# A minibinder against ribosomal protein bL12

The target was large ribosomal subunit protein bL12 from Candidatus Hepatoplasma crinochetorum: MAINIENFIKDLEEMKVADLNKLIKAIEEKFNVSAALQVSAQGQMGDGAENAEKTVVLKSPGENKLAVIKLVRDLLGLGLMEAKKFVDNGGNIKENISADEAEKVAAQFKEIGADVEIK

The starting binder had 93 residues: SFSDDEIAEVVEMLIEIAKYLESKGGDKEVKDLAERAIEVIMKLLKRIRPSKALKGFKRVYSVAKKYDEDAAKLILIDLAESDYKEIIKELIN

Modelled complex:
């Protein structure tokens, strides 16, 4: 029942990146350990139009990048590597939230040195 | 459900994938996939007993360290917040 690692390594040298991506996705599904952000896009598209709700945008992690990654992980429920990818690219931390909540979220990031914008 | 040994075997396979992707280096797609593999390895190792996870954590930390210093530091942070914090001593020595 053991995996033959030596044969697997030989097989890796012939696999395309697309094949490896499919393999990793299959493992994630089988073990229920998705590394990707589960985007809850269904039913969320209309929220911003109702109340002119705010969006908090990460512009730069600042000097304390690791703390920002950790905060993103905690707020968004991401894995650490997913949060790292998010911080590396920047983007919308929270969308369509109240002005009060946006200020609280932004304050958390500003406290640790991140550059955020409320839109 | 999966046993600790079965999970450890899948982790070994994922570690070889991550090592291969790190050795290829290069474009964003390869780097994203390597980080994704590391993420899955960490999640799987946290499902098995610390004594059985030690080898896997050592190996994934080694790969991450070669790949990206931030990734390696994030592994240590994640372990420090977990039932696996005593493993950190084994990784940094």
């Amino acid at each position: 029942m053991a995996i033959n690692i030596e044969n697997f390594i030989k097989d890796l040298e012939e696999m395309k990146v697309a094949d490896l991506n499919k393999l990793i996705k299959a493992i994630e599904e089988k073990f229920n350990v998705s590394a990707a952000l589960q985007v809850s896009a269904q039913g969320q598209m209309g929220d911003g139009a109702e109340n002119a709700e705010k969006t908090v945008v990460l512009k730069s992690p600042g000097e304390n990048k690791l703390a920002v990654i950790k905060l993103v992980r905690d707020l968004l429920g991401l894995g650490l590597m997913e949060a790292k990818k998010f911080v590396d690219n920047g983007g919308n931390i929270k969308e369509n939230i109240s002005a009060d909540e946006a200020e609280k979220v932004a304050a958390q990031f500003k406290e640790i040195g991140a550059d955020v914008e409320i839109k | 459900s999966f046993s600790d040994d079965e999970i450890a075997e899948v982790v070994e396979m994922l570690i070889e994938i991550a090592k291969y992707l790190e050795s290829k280096g290069g474009d964003k797609e390869v780097k994203d996939l390597a980080e994704r593999a590391i993420e899955v390895i960490m999640k799987l190792l946290k499902r098995i007993r610390p004594s059985k996870a030690l080898k896997g954590f050592k190996r994934v930390y080694s790969v991450a360290k070669k790949y990206d210093e931030d990734a390696a530091k994030l592994i240590l942070i994640d372990l420090a917040e977990s039932d696996y914090k005593e493993i950190i001593k084994e990784l940094i020595n």

The site had two parts. Binder helices 1 and 2 covered a hydrophobic surface on the target's N-terminal helices, including target F8, L20, I24, I27 and F31. Binder helices 2 and 4 met a C-terminal patch, where target L66, L80 and M81 lay among positively charged side chains.

The structures and the effect of every mutation were computed, not measured. Each candidate was made from the baseline, meaning the best design up to that point, and compared with it. Residues belong to the binder unless labelled as the target's.

## Helix 2 and the binder's N-terminal loop

E35L was predicted to come out ahead of the starting design. E35 had formed a salt bridge with target K84, but also sat near the like charge of target D88. Leucine kept the contact with target K84 and added one with target M81. Nonpolar packing and relief from repulsion probably outweighed the lost ion pair. L35 was carried forward.

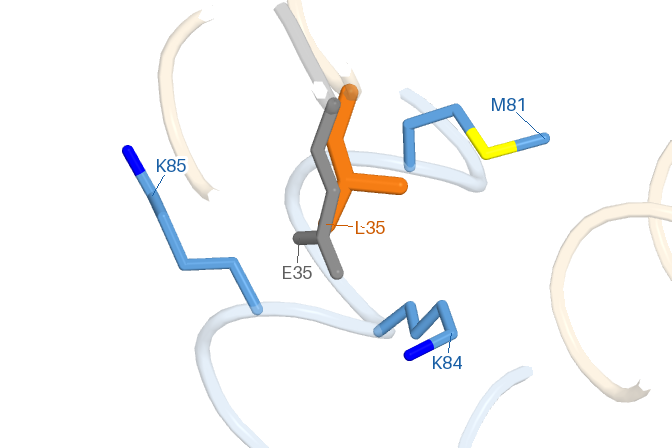
E35L beside target M81, K84 and K85, with the old side chain gray, the new one orange and target residues blue. The close-ups each come from a single predicted structure, whose polar contacts are dashed; the text counts only contacts that most of the models share.

For F2Y with V30A, the computed verdict was a gain. Tyrosine in the N-terminal loop lay against target K30 and F31, as phenylalanine had, while position 30 only grazed target V17 before and after. These contacts did not explain the gain, and neither mutation was tried alone. Both entered the baseline.

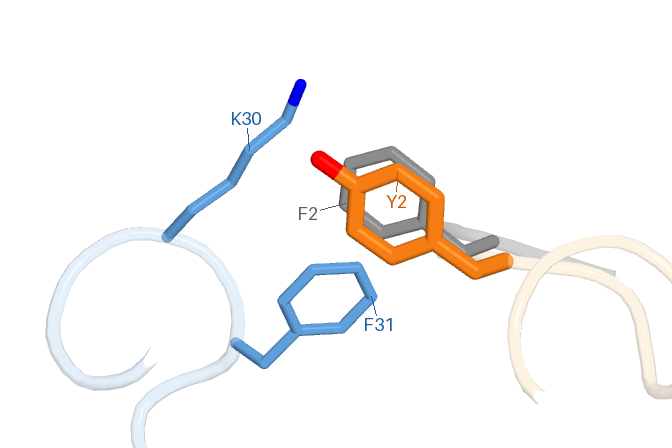
F2Y with target K30 and F31.

M42Y with I88V seemed to hurt predicted binding badly. M42 had no stable contact with the target, whereas tyrosine reached target L80. Position 88 in helix 5 stayed off the interface. Elsewhere, V10 lost target I27 and E81 lost its salt bridge to target R73, suggesting that the pair disturbed the fit at both parts of the site. Neither was kept.

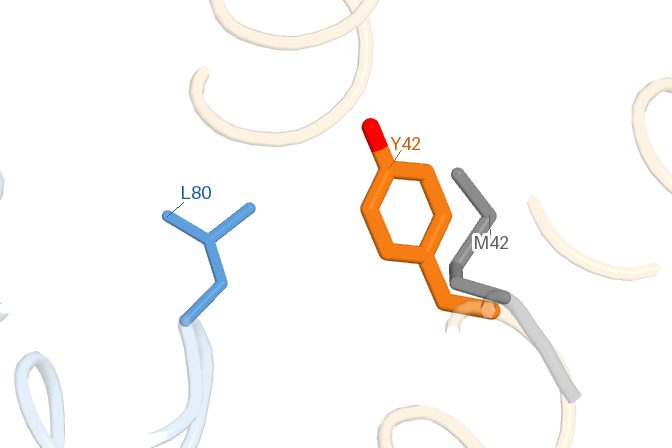
M42Y with target L80.

## Helices 2 and 4 between the two target surfaces

The expected effect of R36K with I77T, judged against the baseline, was a reduction in binding. Lysine preserved arginine's packing against target I24 and its salt bridge to target E28. In helix 4, threonine still touched target K70 but no longer reached target L66. A smaller, more polar side chain may have covered that leucine poorly, although the two effects were not separated. The pair was dropped.

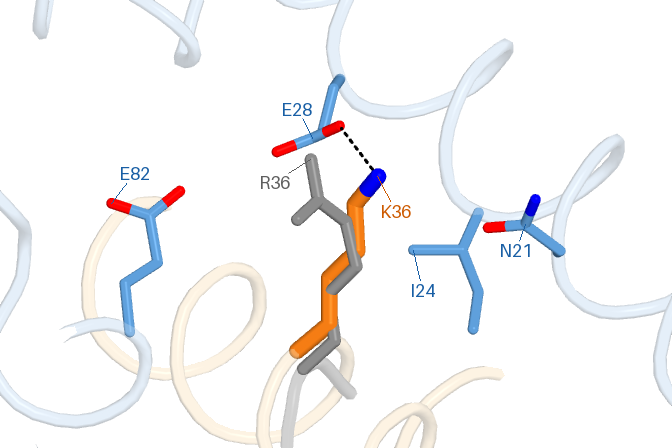
R36K among target N21, I24, E28 and E82.

The candidate with I15V and I38F was predicted to outperform the baseline. Position 15 had no lasting target contact in either form. Phenylalanine at 38 met target M81, as isoleucine had, and L74 and I75 now met it too. A fuller hydrophobic pocket around the methionine was a plausible cause, though V15 may have contributed. Both mutations were retained.

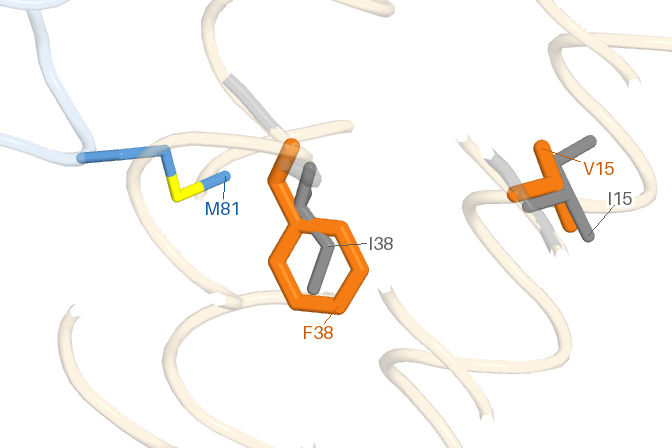
I38F and I15V, shown with target M81.

E39D with M42Y drew a verdict of a large predicted loss. E39 had hydrogen-bonded to the backbone of target M81. Aspartate bonded to the backbones of target L80, M81 and E82, but also approached the negative charge of that last residue. Y42 found no steady partner, while V10, L35 and R36 lost their packing against target I27, K84 and I24, respectively. The added hydrogen bonds apparently could not offset the disruption, and the baseline stood.

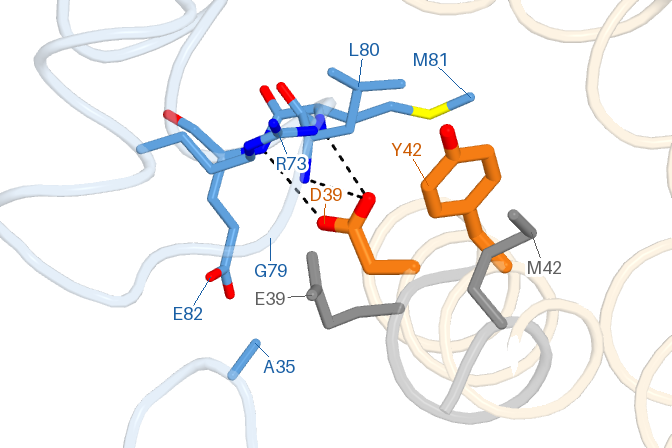
E39D and M42Y with target R73, G79, L80, M81 and E82.

## Helix 1 and positions across the binding face

E16Y with L44E appeared in the predictions to weaken binding sharply. Tyrosine kept the glutamate's contacts with target F8 and I9 and added target I5. At position 44, leucine had rested against target F31, whereas glutamate touched target V33 instead, and R47 lost its hydrogen bond to the backbone of target N32. Placing a charge on a hydrophobic surface was a likely cost, though it was not tested alone. Both were discarded.

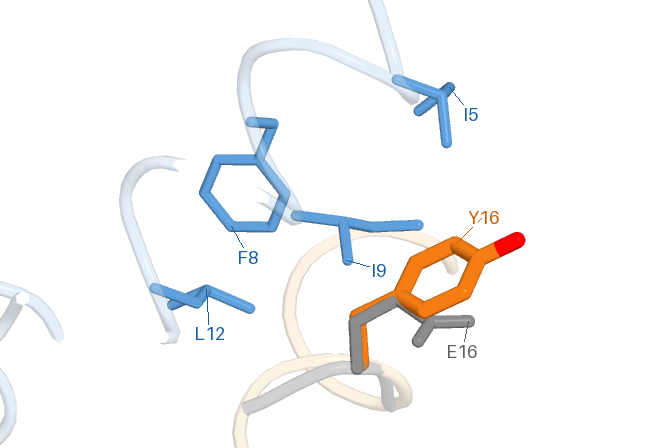
E16Y beside target I5, F8, I9 and L12.

The modelled effect of E9F with A71I was roughly neutral. Position 9 exchanged target A2 for target I3 and I5, while position 71 stayed against target M81 and K84. Meanwhile M13 lost target I27 and I75 lost target M81, so the added bulk may have only redistributed the packing. The baseline was unchanged.

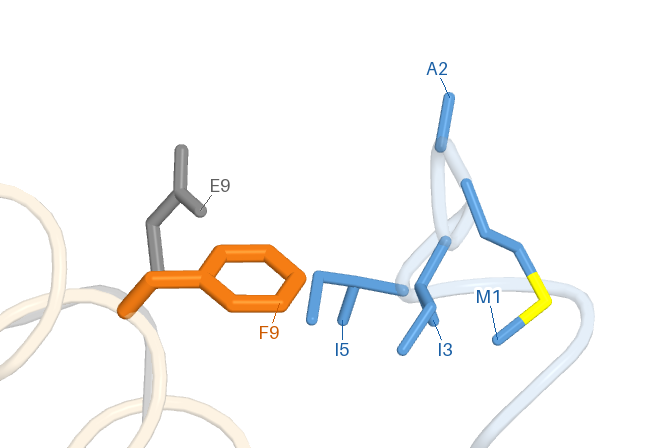
E9F near target M1, A2, I3 and I5.

Y20E with D32W was expected to come out about level with the baseline. Glutamate still touched target L12 and E13, but gave up the tyrosine's contact with target L20 and its hydrogen bond to the backbone of target L12. Tryptophan extended position 32 beyond target K85 to target D88 and N89. A loss at one position could have cancelled a gain at the other. Neither was adopted.

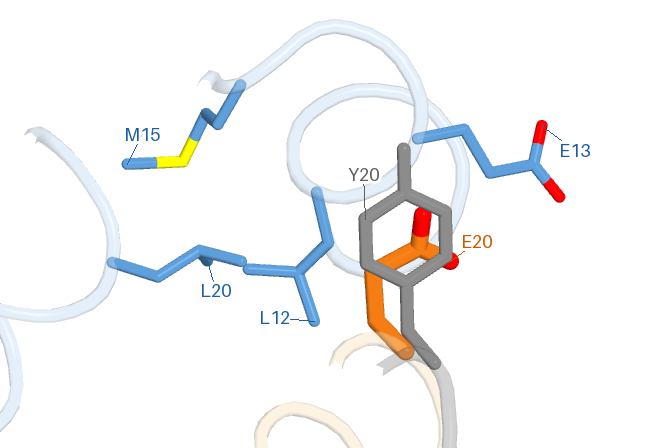
Y20E with target L12, E13, M15 and L20.

For E16M with L35Y, the prediction was a heavy loss. Methionine kept target F8 and traded target I9 for I5. L35 had touched target M81, K84 and K85, but tyrosine held only the methionine, and A71 also lost target K84. The ring may have been too bulky for a space that suited leucine, though M16 could have shared the blame. The pair was set aside.

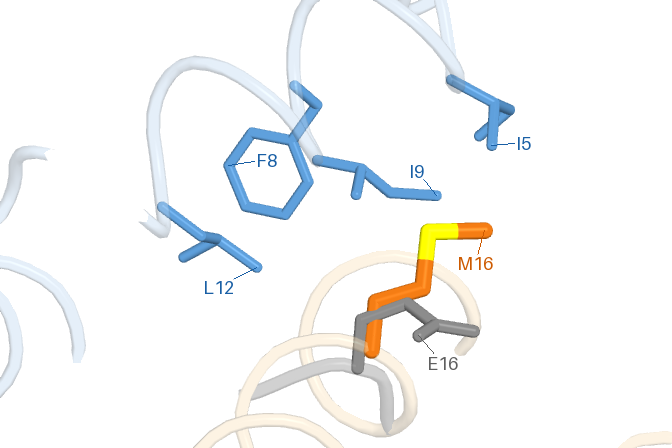
E16M beside target I5, F8, I9 and L12.

## Helix 2 at the target backbone around G79

E39D with K43A seemed to help modelled binding. Aspartate again hydrogen-bonded to the backbones of target L80, M81 and E82, where glutamate had bonded only to target M81. A short carboxylate often suits the exposed backbone amides at the start of a helix. Alanine largely gave up the lysine's contact with target V33, which L44 picked up, and E81 gained a salt bridge to target K70.

Both mutations joined the baseline, with the credit unresolved. Their result suggested that the earlier loss with D39 had depended on its partner, Y42.

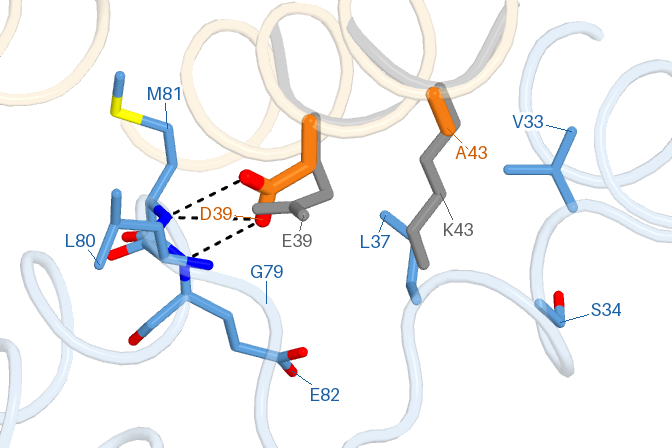
E39D and K43A with target V33, L37, G79, L80, M81 and E82.

## The target's N-terminal helices

The predicted effect of Y20K alone was weaker binding than the baseline. Lysine kept target L12 and E13 but lost target L20, just as glutamate had, and R36 slipped off target I24. The aromatic ring probably supplied packing that neither charged residue could. On that reading, W32 had masked a similar cost in the Y20E candidate. Y20 stayed.

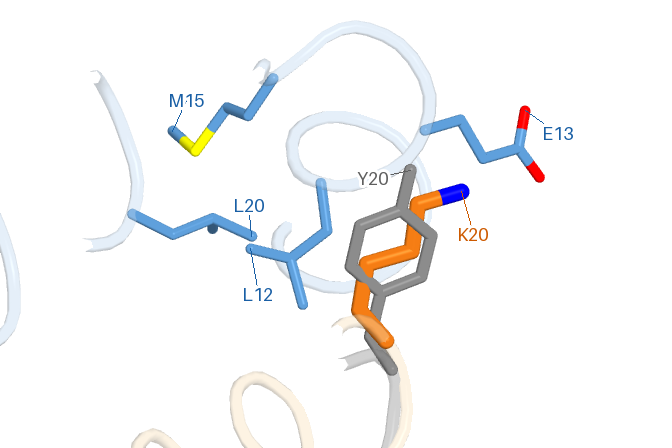
Y20K with target L12, E13, M15 and L20.

V10T with M42Y was predicted to fall far behind the baseline. Threonine put a hydroxyl where valine had a methyl, keeping target F31 but losing target I27. Y42 reached target L80, while L35 lost target K84 and R36 lost target I24. The pair was rejected. All three candidates containing Y42 had fared much worse and lost the contact between position 10 and target I27, which made tyrosine the common suspect and left the cost of T10 uncertain.

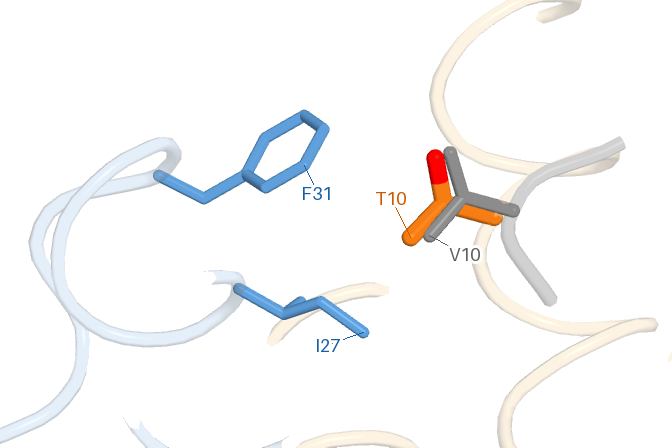
V10T with target I27 and F31.

The computed verdict on E29A was neutral. Glutamate had leaned on target V17, which alanine only brushed. That contact evidently contributed little, perhaps because a charged side chain was an indifferent partner for valine. The baseline kept E29.

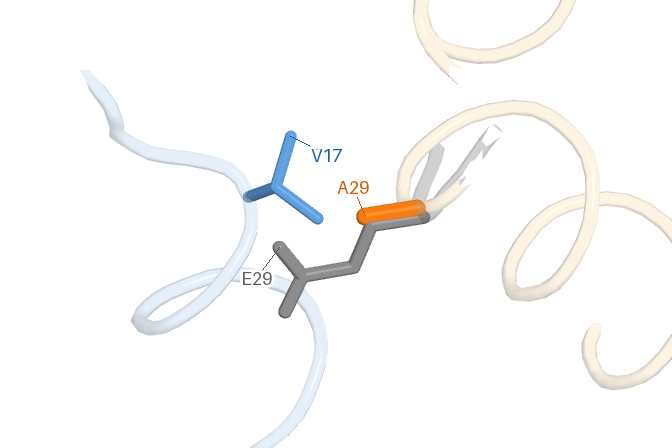
E29A with target V17.

## Helix 4 at the C-terminal patch, and helix 5

D78S with K85P looked very damaging to predicted binding. Serine nearly lost the aspartate's contact with target L80. Position 85 had no stable target contact either way, but proline lacks a backbone amide hydrogen and could have distorted helix 5. Along helix 4, D70 lost target L66 and E81 lost its salt bridge to target K70. Either mutation could have been responsible, and neither was kept.

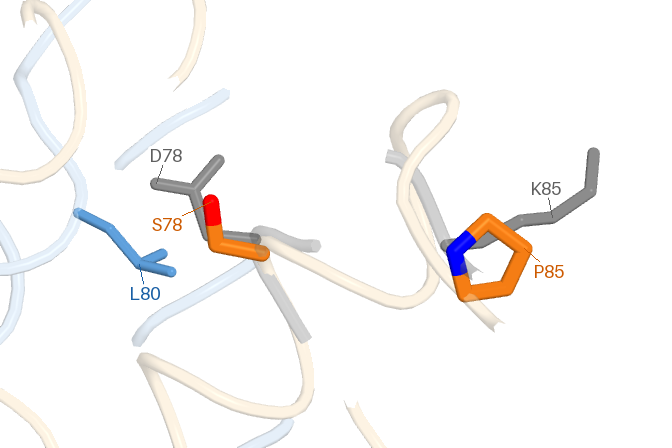
D78S and K85P, shown with target L80.

Against the baseline, A71S with E86K was expected to reduce binding. Serine kept target M81 but lost the alanine's contact with target K84, as did L35. Position 86 remained away from the target. Since isoleucine at 71 had kept both contacts in a neutral candidate, polarity seemed a likelier problem than size, although an indirect effect of the charge reversal remained possible. Neither was carried forward.

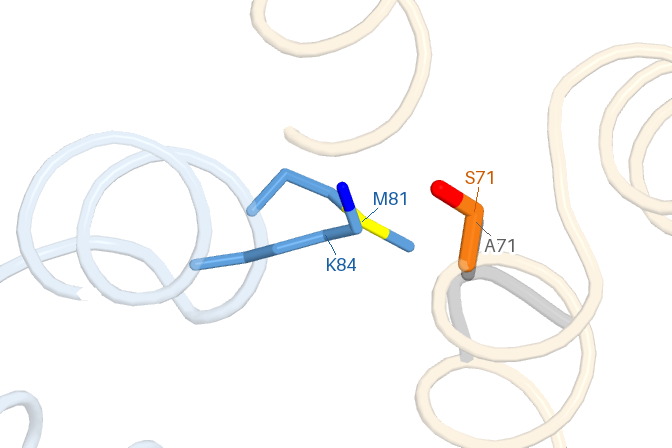
A71S with target M81 and K84.

## The whole interface

The best design carried F2Y, I15V, V30A, E35L, I38F, E39D and K43A. It was predicted to bind far better than the start, and its interface was modelled with confidence.

Its sequence was: SYSDDEIAEVVEMLVEIAKYLESKGGDKEAKDLALRAFDVIMALLKRIRPSKALKGFKRVYSVAKKYDEDAAKLILIDLAESDYKEIIKELIN

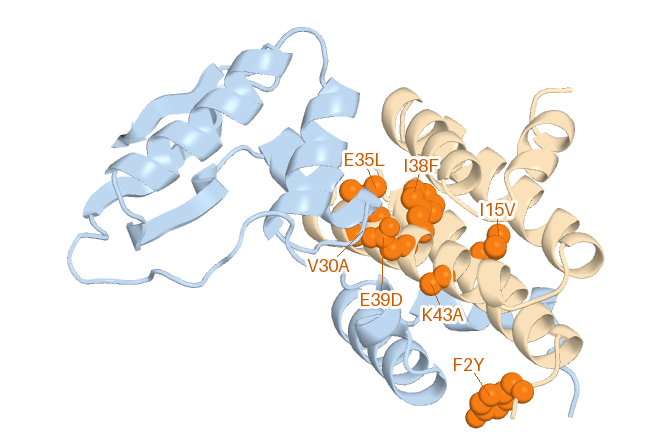
The final complex, with the target pale blue, the binder pale orange and side chains that differ from the start as orange spheres.

At the C-terminal patch, the predictions favored a hydrophobic enclosure for target M81, formed by L35, F38, A71, L74 and I75. Leucine at 35 was the only gain isolated by a single mutation. The favored design also had a short carboxylate at 39 facing the target backbone, introduced together with alanine at 43. I77 covered target L66, while acidic D68, D70 and E81 paired with the surrounding positive charges.

On the N-terminal surface, the predictions favored keeping tyrosine at 20 against target L20. Aromatic Y2 and nonpolar V10, I17, L33 and L44 covered much of the remaining surface, and R36 paired with target E28. I17 and L33 were never varied, and position 29 tolerated alanine.

The predictions argued against lysine at 20 and, consistently but never in isolation, tyrosine at 42. Paired mutations also cast doubt on tyrosine at 35, a charge at 44, small polar residues at 71 and 77, and proline in helix 5. A new local contact was often not enough when existing packing was lost elsewhere.